Client: My antibody Fv is designed against HypC, a bacterial [NiFe] hydrogenase metallocenter assembly protein.

Target: MCLAIPGELVELVEKHGLRFGKVRFAGVSREVCMEYQPQAQIGDFVLVHVGFAISTIDREEAAKAWEVLEALGQTEELRDGLEER

Starting design: VH: DVQLQESGPSLVKPSQTLSLTCSVTGDSITFGYWSWIRKFPGNRLEYMGYVLFLGLTDYNPSLKSRISITRDTSKNQYYLDLNSVTTEDTATYYCANLAEFYWGQGTLVTVSA VL: DIVLTQSPATLSVTPGNSVSLSCRASQSVRKLLHWYQQKSHESPRLLIKYASTLESGIPSRFRGRGRGTRFRLSINSVETEDFGMYFCQQMDPDSVTFGGGTKLEIK

How does it sit?

Consultant: Every structure and binding change here is a computed prediction, not an observation. Numbering is sequential along each chain; antibody residues are marked heavy or light, and unmarked ones are HypC's.

Heavy Y33 hydrogen-bonds to the backbone of V48 and V50. Heavy F31, F53 and L54 cover hydrophobic residues including F25, W66 and L69, flanked by salt bridges to R30 and E77. Light L32, M91 and P93 surround F52, while light K31, Y50 and T53 meet H16.

Client: What does light D92T do?

Consultant: It ranks higher and becomes the reference, the best design so far. Both side chains in this CDR-L3 position only graze Y36 and F52. Removing a charge beside aromatic rings may help, but heavy-chain contacts also shift, so the cause is uncertain.

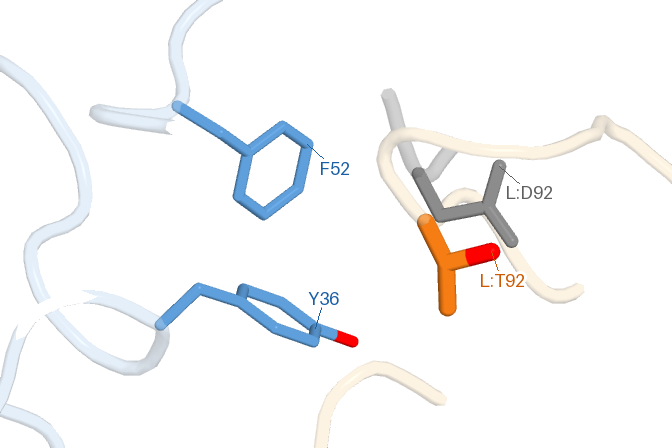
Light D92T near Y36 and F52, with the old side chain gray, the new one orange and target residues blue. These views use one predicted model apiece and draw its polar contacts as dashes; some don't hold up in repeat predictions, and the text doesn't count them.

Client: And light M91V?

Consultant: That mutant ranks lower. Methionine in CDR-L3 rests against V50 in the reference, whereas valine hardly reaches V50 or F52. It is probably too short.

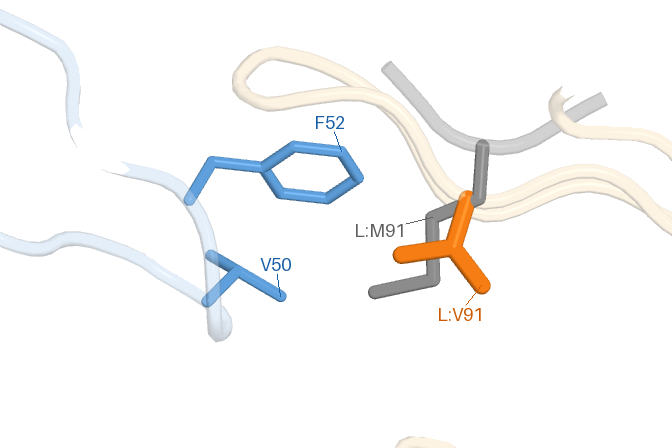
Light M91V beside V50 and F52.

Client: How about light L32T?

Consultant: It ranks lower too. Leucine in CDR-L1 touches both Y36 and F52; threonine keeps only F52. A smaller, more polar side chain seems a poor fit for this aromatic patch.

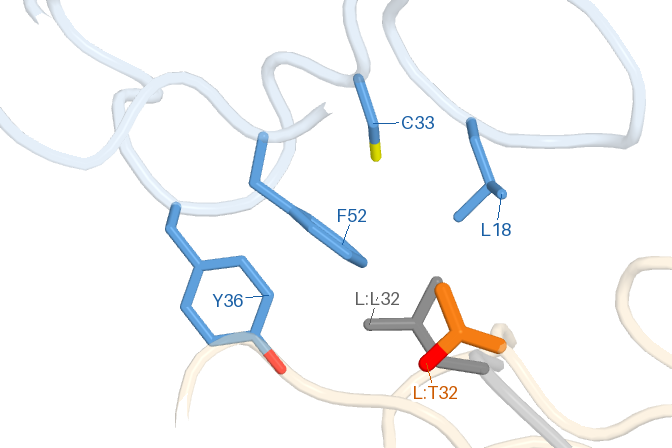
Light L32T with L18, C33, Y36 and F52.

Client: What about heavy S28N?

Consultant: The ranking is about the same, so the reference stays. Serine in CDR-H1 brushes E84 and asparagine brushes R30, suggesting a peripheral position.

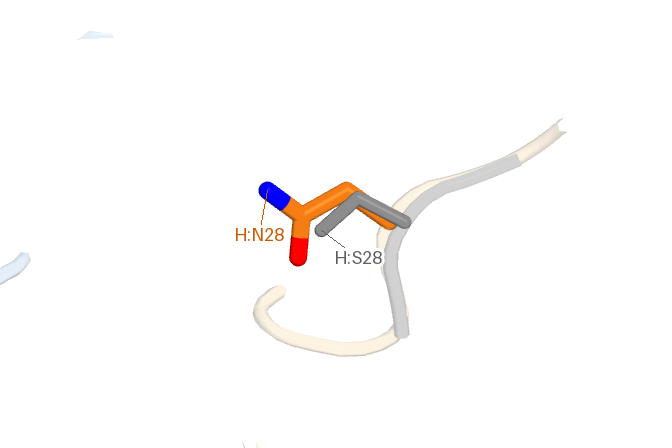
Heavy S28N, with the old binder overlaid on the new pose and no target residue close enough to draw.

Client: Light P93V?

Consultant: Valine ranks lower. It meets Y36, F52 and I54 just as proline does, so those contacts don't explain the drop. Proline's ring may hold CDR-L3 in a useful shape.

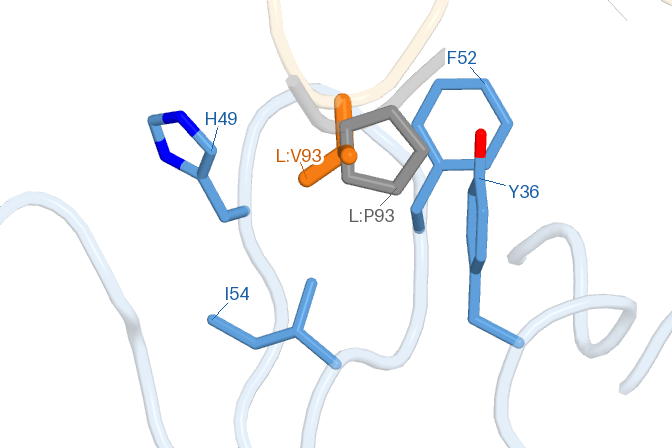
Light P93V among Y36, H49, F52 and I54.

Client: What happens with heavy T57W?

Consultant: It ranks about level and isn't kept. Threonine in CDR-H2 has no consistent target contact, while tryptophan lies against E76 and hydrogen-bonds to it. Losses elsewhere, including heavy E100's salt bridge to R85, may cancel that gain.

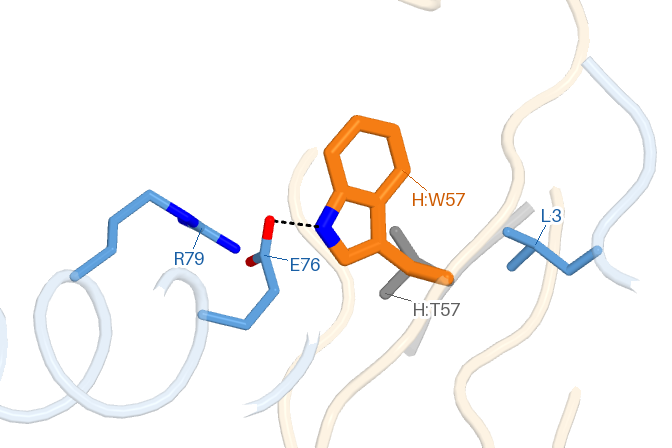
Heavy T57W near L3, E76 and R79, with the old binder overlaid on the new pose.

Client: And heavy L54K?

Consultant: This one ranks lower. Leucine in CDR-H2 sits against Q74; lysine touches G73 as well but forms no salt bridge. Heavy E100 loses R85 and light M91 loses V50, so the charge may unsettle the wider fit.

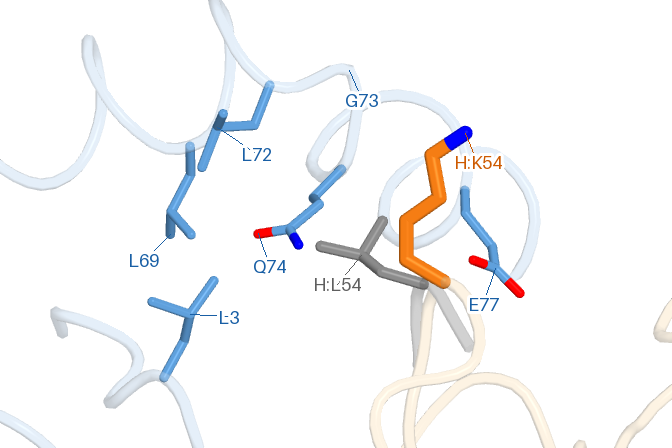
Heavy L54K near L69, G73, Q74 and E77.

Client: How does light P93Q fare?

Consultant: It ranks far lower. Proline nestles among Y36, F52 and I54, but with glutamine no reliable pose emerges. A longer, polar side chain plausibly fits that hydrophobic site badly.

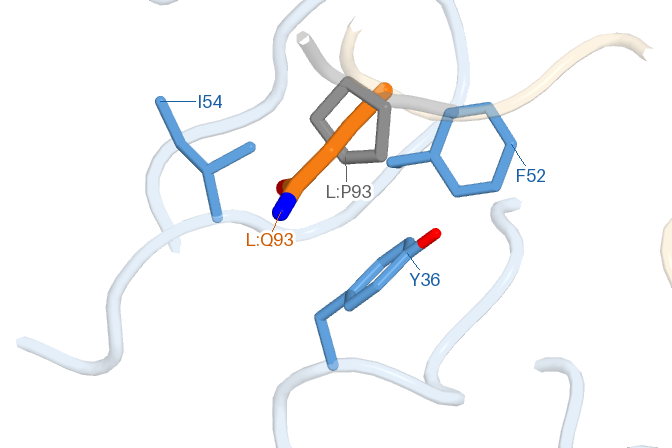
Light P93Q with Y36, F52 and I54.

Client: And light P93L?

Consultant: Far lower in rank as well, and the pose is again uncertain. Valine and leucine are both hydrophobic, so I infer that proline's compact shape or backbone constraint is what counts.

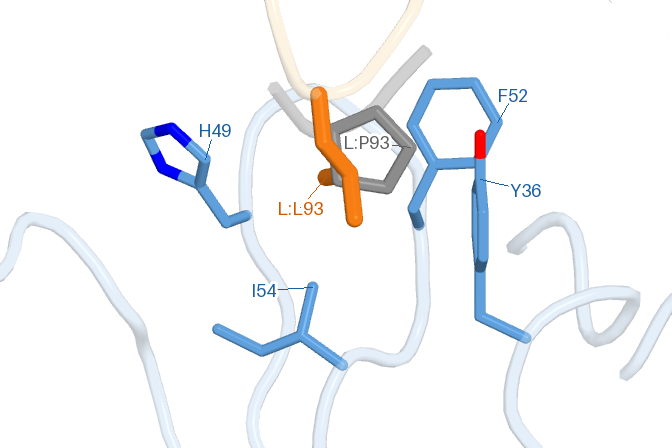
Light P93L beside Y36, H49, F52 and I54.

Client: What does light R30G do?

Consultant: The mutant ranks much lower. Arginine in CDR-L1 forms a salt bridge with E35 and lies against Y36. Glycine can supply neither and may loosen the loop; its complex can't be placed reliably.

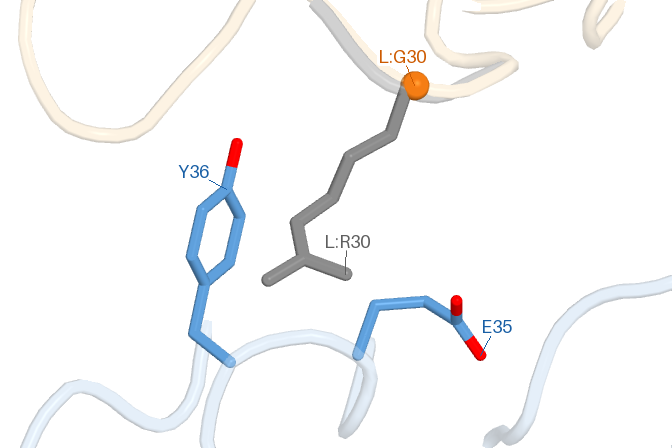
Light R30G near E35 and Y36.

Client: Light K31Y?

Consultant: That ranks far lower. Lysine in CDR-L1 hydrogen-bonds to the H16 backbone and leans on L18. Tyrosine yields no trustworthy pose, perhaps because a bulky ring can't follow a slender, flexible chain's path.

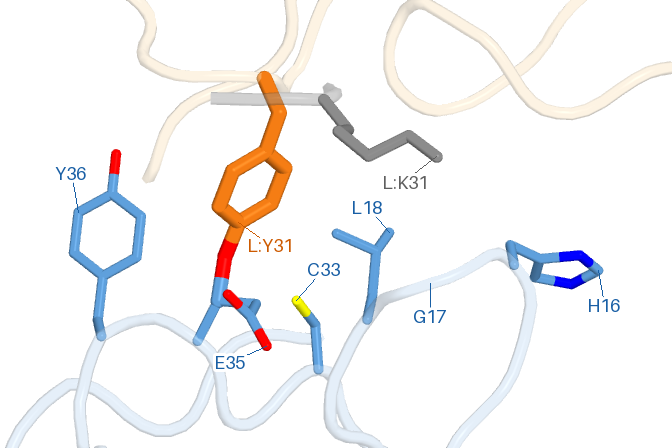
Light K31Y near H16, L18, E35 and Y36.

Client: What about heavy L54K + light T92D?

Consultant: The pair ranks far lower. The reference has leucine against Q74 and threonine skimming Y36 and F52; this mutant has no dependable pose. Heavy L54K alone costs less, consistent with the restored aspartate adding a penalty.

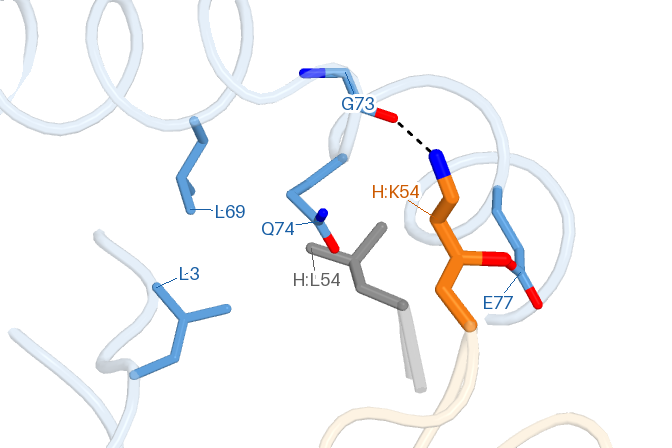
The heavy L54K edit of this pair, near L69, G73, Q74 and E77.

Client: And light L32M + light M91L?

Consultant: Together they rank higher, and both join the reference. At light 32, leucine's contacts with Y36 and F52 give way to methionine's with L18, C33, E35 and F52, as suits a longer, flexible chain. Light L91 keeps V50. Light R30 gains a hydrogen bond to the E35 backbone, while light K31 loses its bond to H16. Neither edit appears alone, so I can't divide the credit.

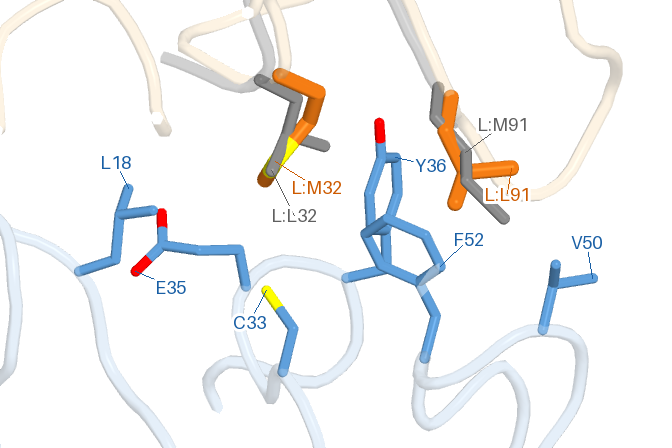
Light L32M + light M91L with L18, C33, E35, Y36, V50 and F52.

Client: How about heavy D27R + light T92N?

Consultant: This combination ranks far lower. In CDR-H1, aspartate's faint contact with R30 becomes arginine's faint contact with R85. Light N92 grazes Y36 and F52 as threonine does. Positive charge near target arginines could hurt, but the contacts don't show which edit is responsible.

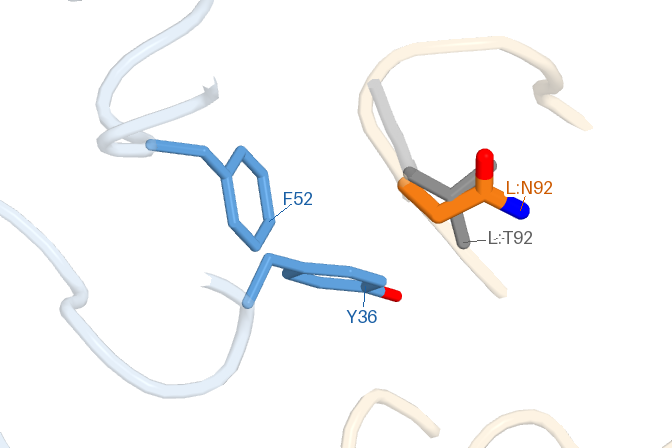
The light T92N edit of this pair, beside Y36 and F52.

Client: Light L91A?

Consultant: Alanine ranks lower, despite new contacts elsewhere. Leucine presses against V50, while alanine only skims F52. As with valine, the side chain seems too short to fill the space.

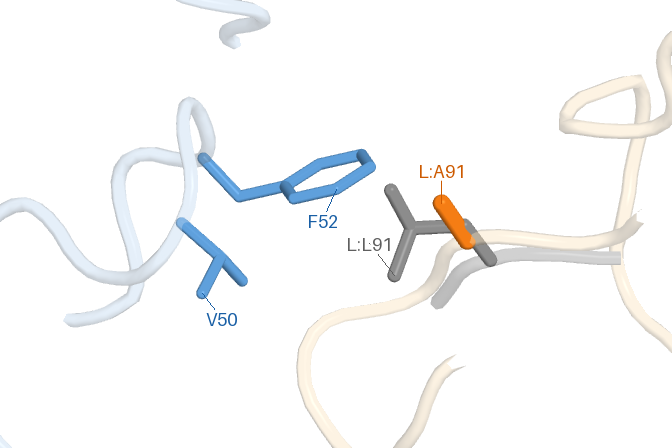
Light L91A near V50 and F52.

Client: What happens with light T53I?

Consultant: It ranks much lower. Threonine in CDR-L2 both touches H16 and hydrogen-bonds to it; isoleucine only touches it. Light Y50 also loses H16 and light M32 loses L18, suggesting that the hydroxyl helps seat this whole edge.

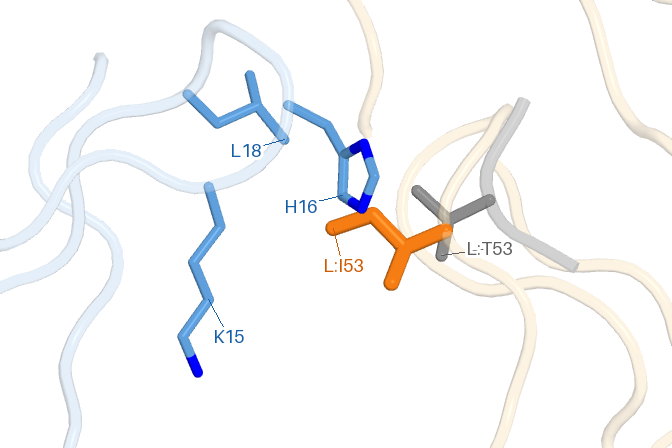
Light T53I with K15, H16 and L18.

Client: And heavy A99Q?

Consultant: This mutant ranks higher and becomes the reference. Alanine in CDR-H3 hardly reaches V50, whereas glutamine lies against it and hydrogen-bonds to its backbone. Length plus an amide probably suits that loop. Heavy L52, L54 and L56 also gain contacts with I5, E70 and L72, respectively.

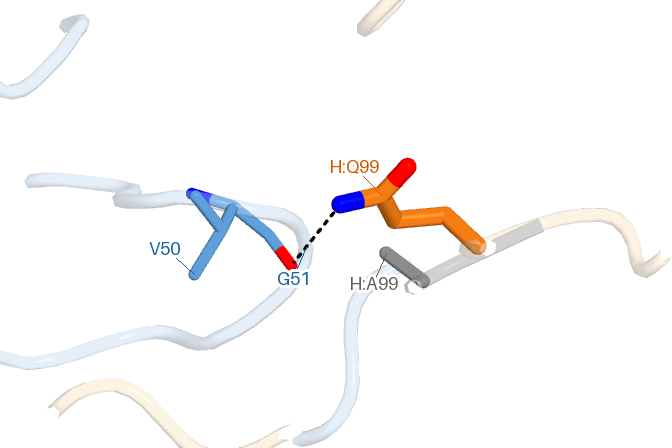
Heavy A99Q beside V50 and G51.

Client: What about light Y50G?

Consultant: Glycine ranks far lower. Tyrosine in CDR-L2 spreads across H16, L18 and F20; glycine merely brushes H16 and L18, and light T53's hydrogen bond moves to the H16 backbone. Losing the ring likely leaves this patch uncovered.

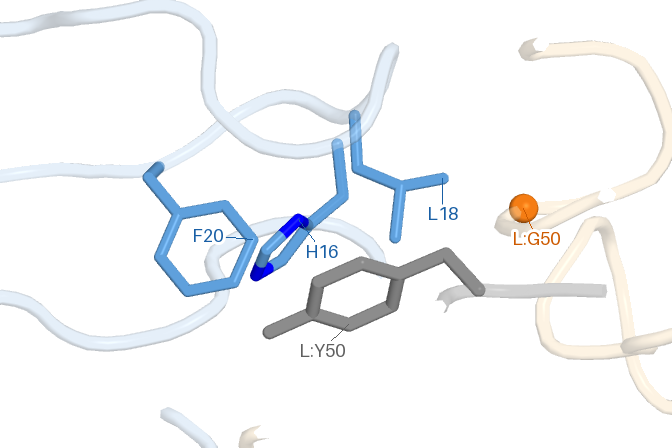
Light Y50G with H16, L18 and F20.

Client: Which design is best overall?

Consultant: The one carrying light D92T + light L32M + light M91L + heavy A99Q. It ranks far higher than the start, and its predicted interface is confident.

Final design: VH: DVQLQESGPSLVKPSQTLSLTCSVTGDSITFGYWSWIRKFPGNRLEYMGYVLFLGLTDYNPSLKSRISITRDTSKNQYYLDLNSVTTEDTATYYCANLQEFYWGQGTLVTVSA VL: DIVLTQSPATLSVTPGNSVSLSCRASQSVRKMLHWYQQKSHESPRLLIKYASTLESGIPSRFRGRGRGTRFRLSINSVETEDFGMYFCQQLTPDSVTFGGGTKLEIK

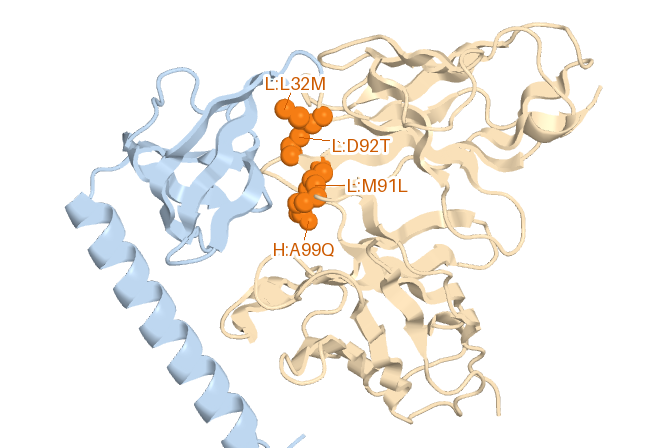
The whole final complex, with the target pale blue, the binder pale orange and side chains that differ from the start as orange spheres.

Client: So what does HypC want from a binder?

Consultant: The predictions favor hydrophobic packing around V50, F52 and Y36: proline at light 93, and side chains with reach at light 32 and 91, best as the methionine and leucine pair. They also favor specific polar partners: heavy Q99 for the V50 backbone, light R30 for E35 and light T53 for H16. Light Y50's ring covers H16, L18 and F20, with slender light K31 alongside. Threonine is preferred to aspartate at light 92, and leucine to lysine at heavy 54.

Heavy F31, Y33 and F53 also carry the modelled interface, though no mutant tests them. Heavy 28 and 57 tolerate their edits without benefit. The predictions argue against shortening light 32 or 91, replacing light P93, putting a ring at light 31, removing light T53's hydroxyl, or cutting light R30 or Y50 back to glycine.